The target was a WGR domain-containing protein from Corallococcus, possibly a single domain of it.

Target sequence: MSHFLANEALRSVVLYHPKPTEGWRYAVYTRKGGILDGRLLDSTPSTSFDEAQARMEQKLVELFGRPSTLRWEETSPGWWTGEALDGEA

Starting nanobody, numbered sequentially along the chain: QVQLVESGGGLVQAGDSLRLSCAASGRGFSDYYMGWFRQALGKEREFVAVISSSGGRTYYTDSVKGRFTISRDNAKNTVYLQMNSLKPEDTAVYYCARDEMVLISSSGVEAPDAYWGQGTQVTVSS

Predicted structure:
């Protein structure tokens, strides 16, 4: 997926567990209203947020072709939102 | 390694129904989006339908909404496309797709990193 989102601007990412027995999922929101929805395939229920965050940020570099600066906040138990600092709305 | 094997295509008349099946090999089927795309002669492959890993979310292209239904059976590693009220415009090779992610936008649904089946021909005569 070589820079699939290179022409898009990142708005935010939600990183979460869909169920306590499953690994992590993500939703990447672009400024034009696109949603890239997926799963961190190598993650498990025991994968920490720090590891999931690191993998997610690496994937964002691969998707956008450039680094992103995000401010992460746990918005509810097991649900994290990373807001893009460069593209604050 | 994953393989996707489509079946259920054929020649039918307008107004008929067909059910396509896609059997997936390998582990982790329940971790993936599954979908159907189609390619008519001389056209680019286009999105038809996609279903989330749990089956709780489905998306359809406008031209098939209300006529086609995507479903999955995670115990059988199989995804289905029920196609009702078929039209000549539905004539295409139908491809099963598996992807860890999908992009949902006003332009439709894209599968950026899809693994594709071989395709099955659906031909709808008037």
């Amino acid at each position: 997926m070589s820079h699939f989102l290179a022409n898009e601007a990142l708005r935010s990412v939600v990183l979460y567990h869909p169920k306590p027995t499953e690994g992590w999922r993500y939703a990447v929101y672009t400024r034009k209203g696109g949603i890239l929805d997926g799963r961190l395939l190598d993650s498990t229920p025991s994968t920490s947020f720090d590891e999931a965050q690191a993998r997610m940020e690496q994937k964002l570099v691969e998707l956008f072709g450039r680094p992103s600066t995000l401010r992460w906040e746990e918005t509810s138990p097991g649900w994290w939102t990373g807001e893009a600092l460069d593209g604050e709305a | 390694q994953v393989q996707l094997v489509e079946s259920g295509g054929g020649l039918v008349q307008a107004g008929d129904s067909l059910r396509l099946s896609c059997a997936a090999s390998g582990r982790g089927f329940s971790d993936y989006y599954m979908g159907w795309f189609r390619q008519a002669l001389g056209k680019e492959r286009e999105f038809v339908a996609v279903i989330s890993s749990s089956g709780g979310r489905t998306y359809y292209t406008d031209s098939v909404k209300g006529r086609f239904t995507i479903s999955r059976d995670n115990a059988k590693n199989t995804v289905y496309l029920q196609m009702n009220s078929l039209k000549p415009e539905d004539t295409a090779v139908y491809y099963c797709a598996r992807d860890e992610m999908v992009l949902i936008s006003s332009s439709g649904v894209e599968a950026p990193d899809a693994y594709w089946g071989q395709g099955t021909q659906v031909t709808v005569s008037s």

Every structure and outcome here was a computer prediction, with nothing measured at the bench.

The first variant changed valine 102 to asparagine and aspartate 113 to threonine in the binder's CDR3. Val102 had a backbone hydrogen bond with target Asp37, while Asp113 grazed target Met1. Predicted affinity fell sharply, and no reliable pose emerged. Asparagine favors extended strands less than valine and may have disturbed the backbone pairing, though either substitution could have been responsible.

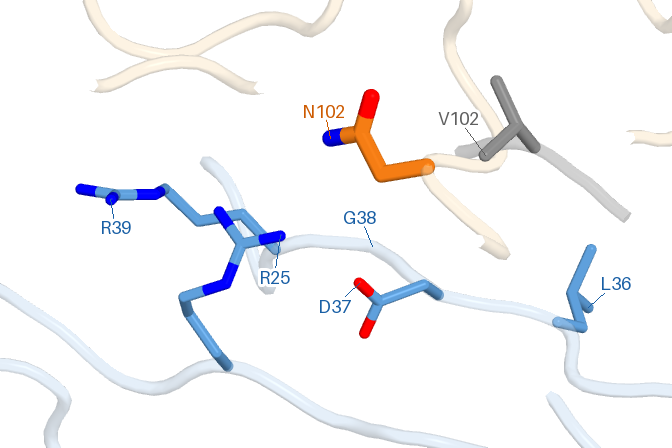
Valine 102 to asparagine, overlaid on the earlier pose near target Asp37, with the old side chain gray, the new one orange and target residues blue. These views use one predicted model apiece and draw its polar contacts as dashes; some don't hold up in repeat predictions, and the text doesn't count them.

Glutamate 110 to tryptophan replaced a CDR3 residue lying against target Phe4. Computed binding dropped steeply, leaving the complex uncertain. The large indole may not have fitted there.

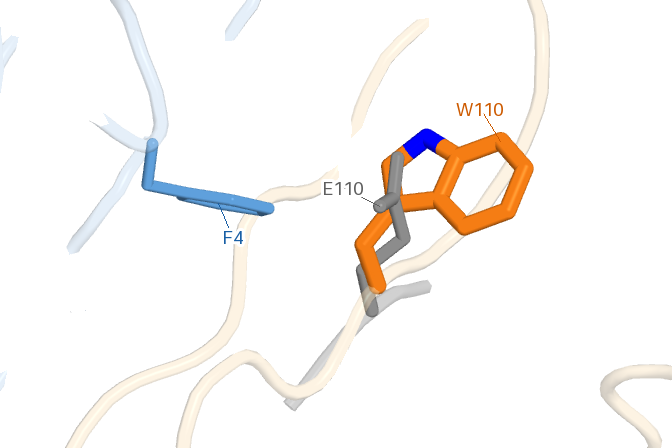
Glutamate 110 to tryptophan, with target Phe4.

Proline 112 to glutamate altered another CDR3 contact with target Phe4. This was computed to be very unfavorable, with no dependable pose. Losing the ring's rigidity, or putting charge beside a nonpolar surface, could explain it.

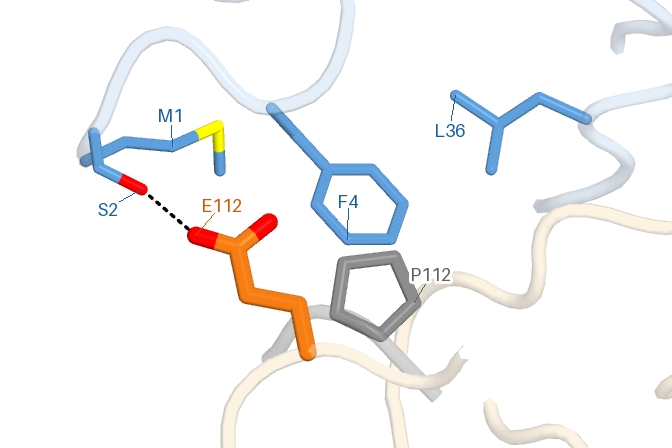
Proline 112 to glutamate, with target Met1, Phe4 and Leu36.

Methionine 101 to alanine was paired with leucine 103 to phenylalanine in CDR3. Met101 had touched target Met1 and Leu36, and Leu103 target Phe4, Gly34 and Leu36. Predicted affinity rose, and this became the working design. Ala101 retained only Leu36, but Phe103 added Leu5, Thr30 and Ile35 to its target contacts, and binder Pro112 reached Met1. The ring plausibly filled this largely nonpolar patch better, although the pair was not separated.

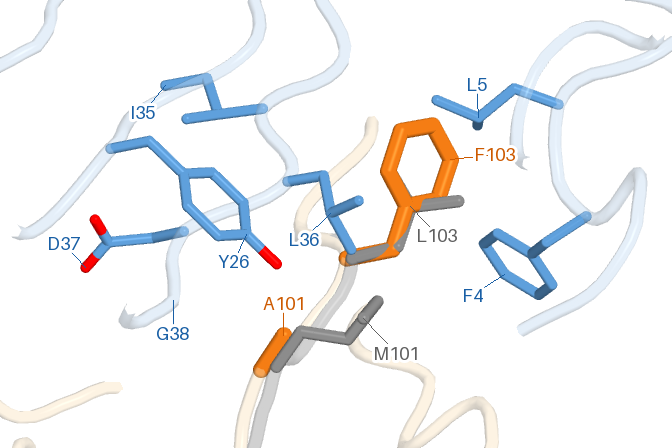
Leucine 103 to phenylalanine and methionine 101 to alanine, with target Phe4, Leu5, Ile35 and Leu36.

In CDR1, aspartate 31 to alanine accompanied tyrosine 33 to aspartate. Asp31 had a salt bridge with target Arg39, and Tyr33 rested on and hydrogen-bonded to target Asp37. Predicted binding was reduced. Ala31 made a backbone hydrogen bond to Arg39, and Asp33 paired with target Arg25, which apparently did not make up for the lost interactions.

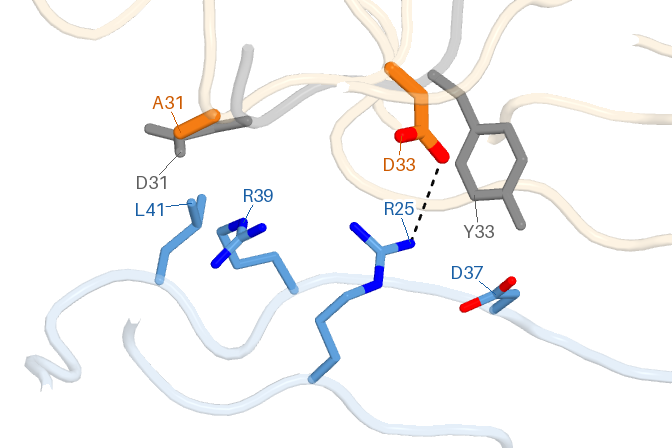
Aspartate 31 to alanine and tyrosine 33 to aspartate, with target Arg25, Asp37 and Arg39.

The next variant combined tyrosine 33 to glutamate with glutamate 110 to isoleucine, at the contacts with target Asp37 and Phe4 respectively. Computed binding went down. Glu33 brought negative charge close to Asp37, Ile110 only brushed Phe4, and the binder lost both the Val102 backbone bond and the Pro112 contact with target Met1. Charge repulsion was a plausible contributor.

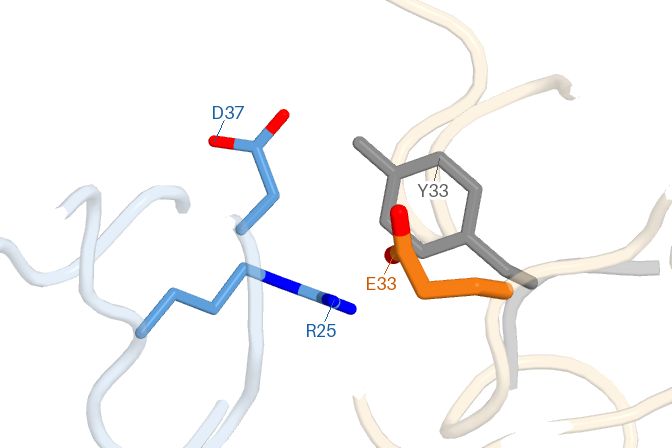
Tyrosine 33 to glutamate, with target Arg25 and Asp37.

Aspartate 31 to asparagine and glutamate 110 to glycine removed the acidic side chains touching target Arg39 and Phe4. Predicted binding was essentially unchanged, and the working design stayed. Both new residues made only marginal contact, while binder Pro112 traded target Met1 for Leu36. Neither acidic group appeared essential.

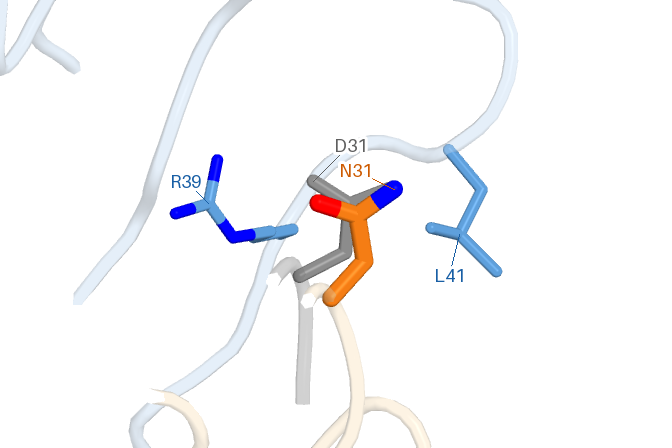
Aspartate 31 to asparagine, with target Arg39 and Leu41.

Phenylalanine 103 to alanine and proline 112 to glycine trimmed the ring covering the target's nonpolar patch and the one touching its Met1 and Phe4. Predicted affinity was far lower, and the binder could not be placed reliably. Lost packing and a looser loop may both have mattered.

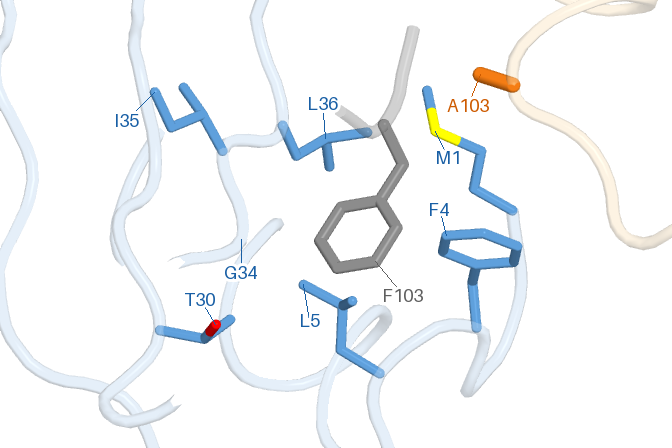
Phenylalanine 103 to alanine, overlaid on the earlier pose, with target Phe4, Leu5, Ile35 and Leu36.

Aspartate 31 to threonine came with alanine 101 to methionine, at positions touching target Arg39 and Leu36 respectively. Computed binding held about level, so neither was kept. Thr31 grazed target Arg39 and Leu41, and Met101 regained target Met1 as Pro112 lost it. This suggested that the earlier gain had owed more to Phe103 than to Ala101.

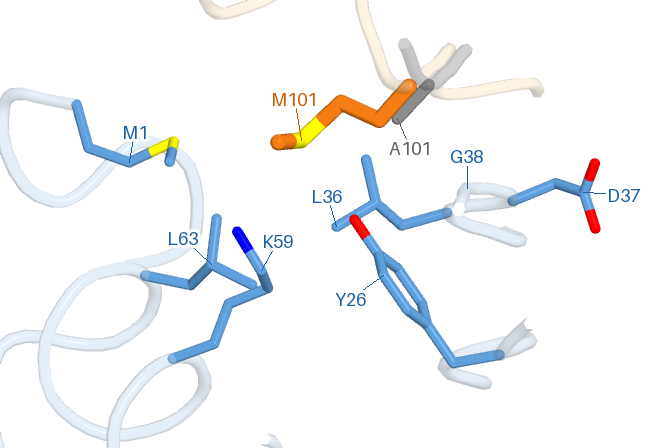
Alanine 101 to methionine, with target Met1, Tyr26 and Leu36.

Aspartate 31 to glutamate lengthened the partner of target Arg39, while phenylalanine 103 to leucine removed the ring from the patch around target Leu36. Predicted affinity fell. Glu31 preserved the salt bridge, but Leu103 did not reach target Leu5 or Thr30, making reduced packing the likelier cause.

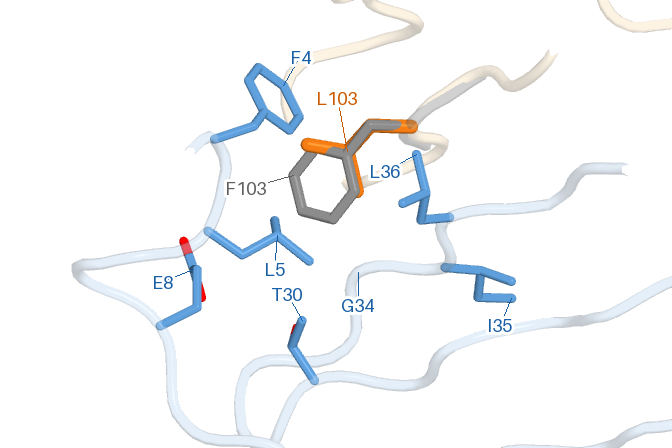
Phenylalanine 103 to leucine, with target Phe4, Leu5, Thr30 and Leu36.

Isoleucine 104 to lysine was tried with proline 112 to alanine. Ile104 had a backbone hydrogen bond with target Ile35, and Pro112 lay against target Met1 and Phe4. The pair was computed to be strongly unfavorable and gave no trustworthy complex. Lysine may have unsettled the strand pairing, but every replacement of Pro112 had coincided with a similar loss.

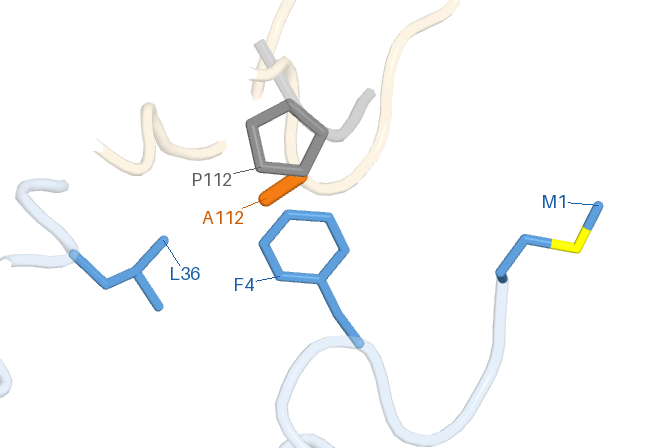
Proline 112 to alanine, with target Met1, Phe4 and Leu36.

Aspartate 31 to leucine, made alone, replaced the salt-bridge partner of target Arg39 with a hydrocarbon. Predicted binding was improved, and the substitution joined the working design. Leu31 nestled against target Arg39 and Leu41, and binder Ser53 gained a hydrogen bond to Arg39. Covering Leu41 and the arginine's nonpolar stem was probably worth more than the charge pair.

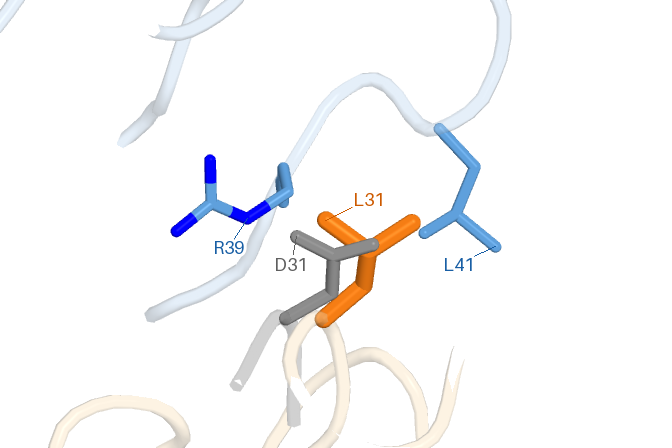
Aspartate 31 to leucine, with target Arg39 and Leu41.

Phenylalanine 103 to isoleucine was combined with serine 105 to threonine. Phe103 had spanned the target's nonpolar patch, and Ser105 had skimmed target Gly34. Computed binding went far down, with no credible pose. A smaller side chain, branched close to the backbone, may have covered the patch poorly, though Thr105 could also have interfered.

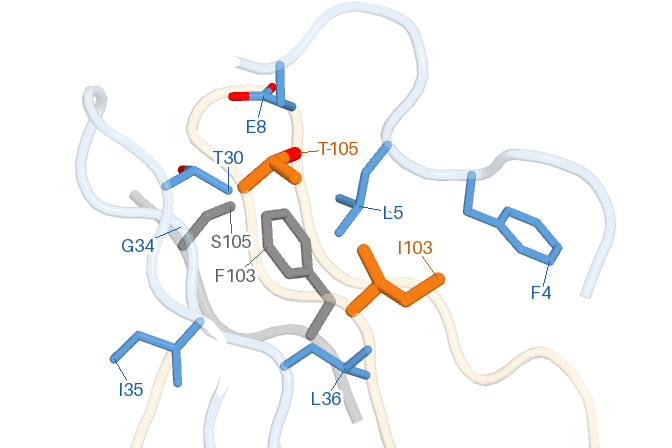
Phenylalanine 103 to isoleucine and serine 105 to threonine, with target Phe4, Gly34 and Leu36.

Serine 53 to isoleucine changed the CDR2 residue hydrogen-bonded to target Arg39. Predicted affinity dropped sharply. Ile53 made only glancing contact with Arg39 and had no hydroxyl to offer. A bulky nonpolar group may have suited this arginine-lined spot poorly.

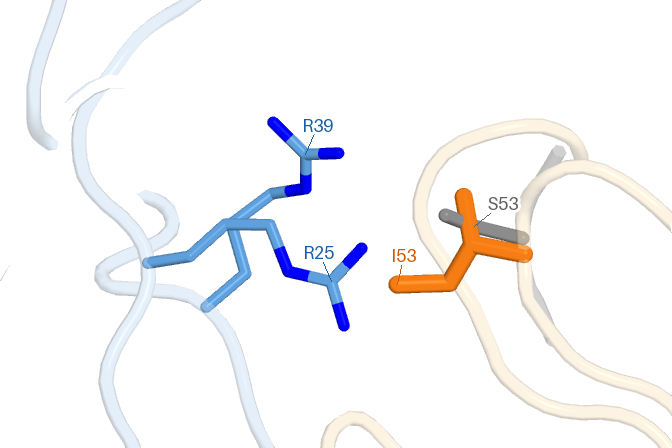
Serine 53 to isoleucine, with target Arg25 and Arg39.

Leucine 31 to isoleucine and serine 53 to asparagine altered the packing on target Arg39 and Leu41 and the hydrogen bond to Arg39. Predicted affinity was lower. Ile31 scarcely reached either residue, and Asn53 only brushed target Arg25 and Arg39. Shape seemed to matter beyond general chemistry, although the two effects could not be separated.

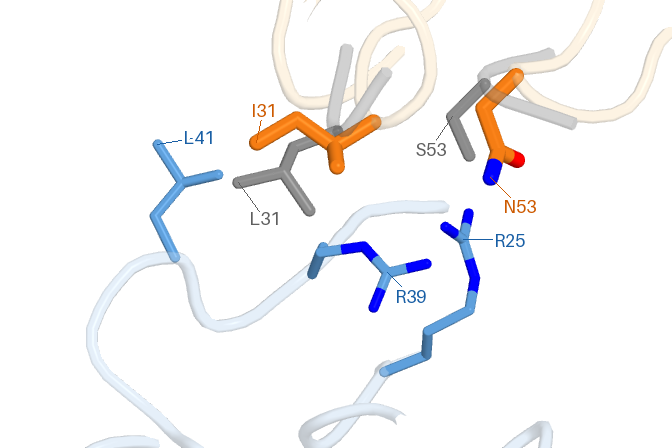
Leucine 31 to isoleucine and serine 53 to asparagine, with target Arg25, Arg39 and Leu41.

Tyrosine 32 to serine accompanied valine 102 to lysine. Tyr32, in CDR1, had leaned on target Leu41, and Val102 had paired with the backbone of target Asp37. Predicted binding was greatly reduced, and the pose became uncertain. Uncovering Leu41 or disturbing the strand pairing could each have contributed.

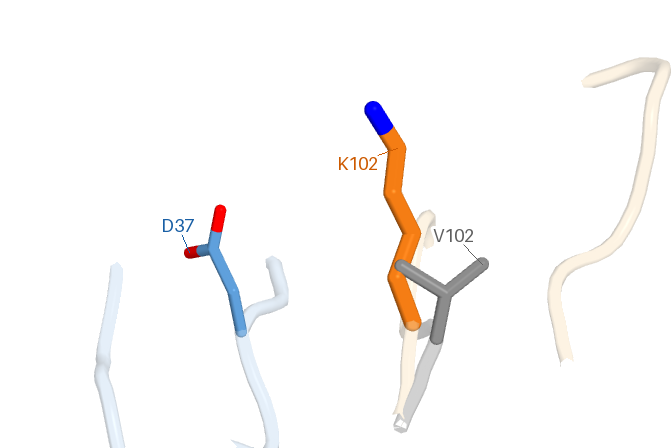
Valine 102 to lysine, with target Asp37.

Phenylalanine 103 to tryptophan enlarged the ring on the target's nonpolar patch, while alanine 111 to phenylalanine changed a CDR3 residue with no stable target contact. Computed binding went up, and both were carried forward. Trp103 kept all the phenylalanine's contacts and added target Glu8. Phe111 still made no lasting contact, and Ser53 lost its hydrogen bond to Arg39, so that bond was evidently dispensable. The broader ring was the likelier source of the gain, but an indirect effect of Phe111 remained possible.

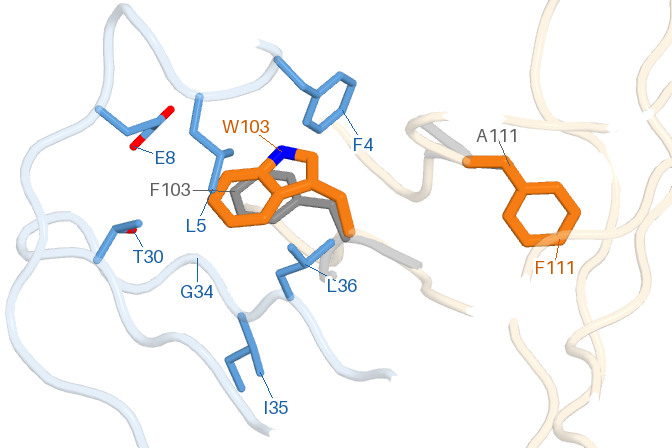
Phenylalanine 103 to tryptophan and alanine 111 to phenylalanine, with target Phe4, Leu5, Glu8 and Leu36.

This variant was the best overall, carrying Leu31, Ala101, Trp103 and Phe111. Its interface was modelled with confidence, and its predicted affinity was far higher than at the start.

Final sequence: QVQLVESGGGLVQAGDSLRLSCAASGRGFSLYYMGWFRQALGKEREFVAVISSSGGRTYYTDSVKGRFTISRDNAKNTVYLQMNSLKPEDTAVYYCARDEAVWISSSGVEFPDAYWGQGTQVTVSS

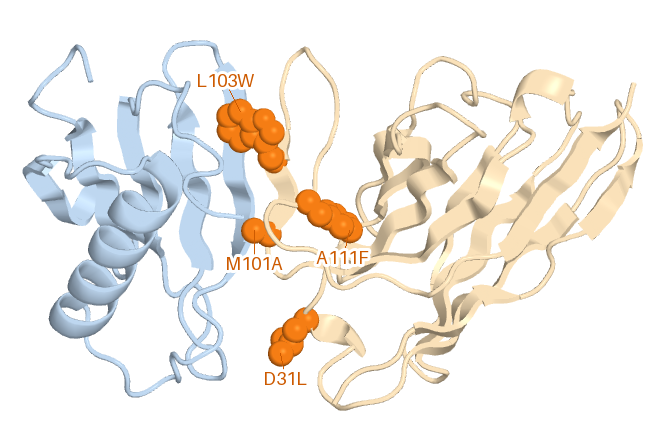
The final complex, with the target pale blue, the binder pale orange and side chains differing from the start as orange spheres.

The predictions favored a large aromatic at binder position 103, covering the target patch around Phe4, Leu5, Ile35 and Leu36. They favored keeping Val102 and Ile104 on either side, paired with the backbone of target Asp37 and Ile35, and Pro112 against target Phe4 and Leu36. Around target Arg39 and Leu41, the preferred binder residues were leucine at 31, tyrosine at 32 and a small serine at 53. Binder Tyr33 hydrogen-bonded to target Asp37, and the untested binder residues Arg57 and Glu100 formed salt bridges with target Asp37 and Lys59. Position 101 accepted alanine or methionine.

Single substitutions argued against isoleucine at binder position 53, tryptophan at 110 and glutamate at 112. With less certainty, paired substitutions argued against acidic residues at 33, small or aliphatic ones at 103, and polar or charged ones at 102 and 104.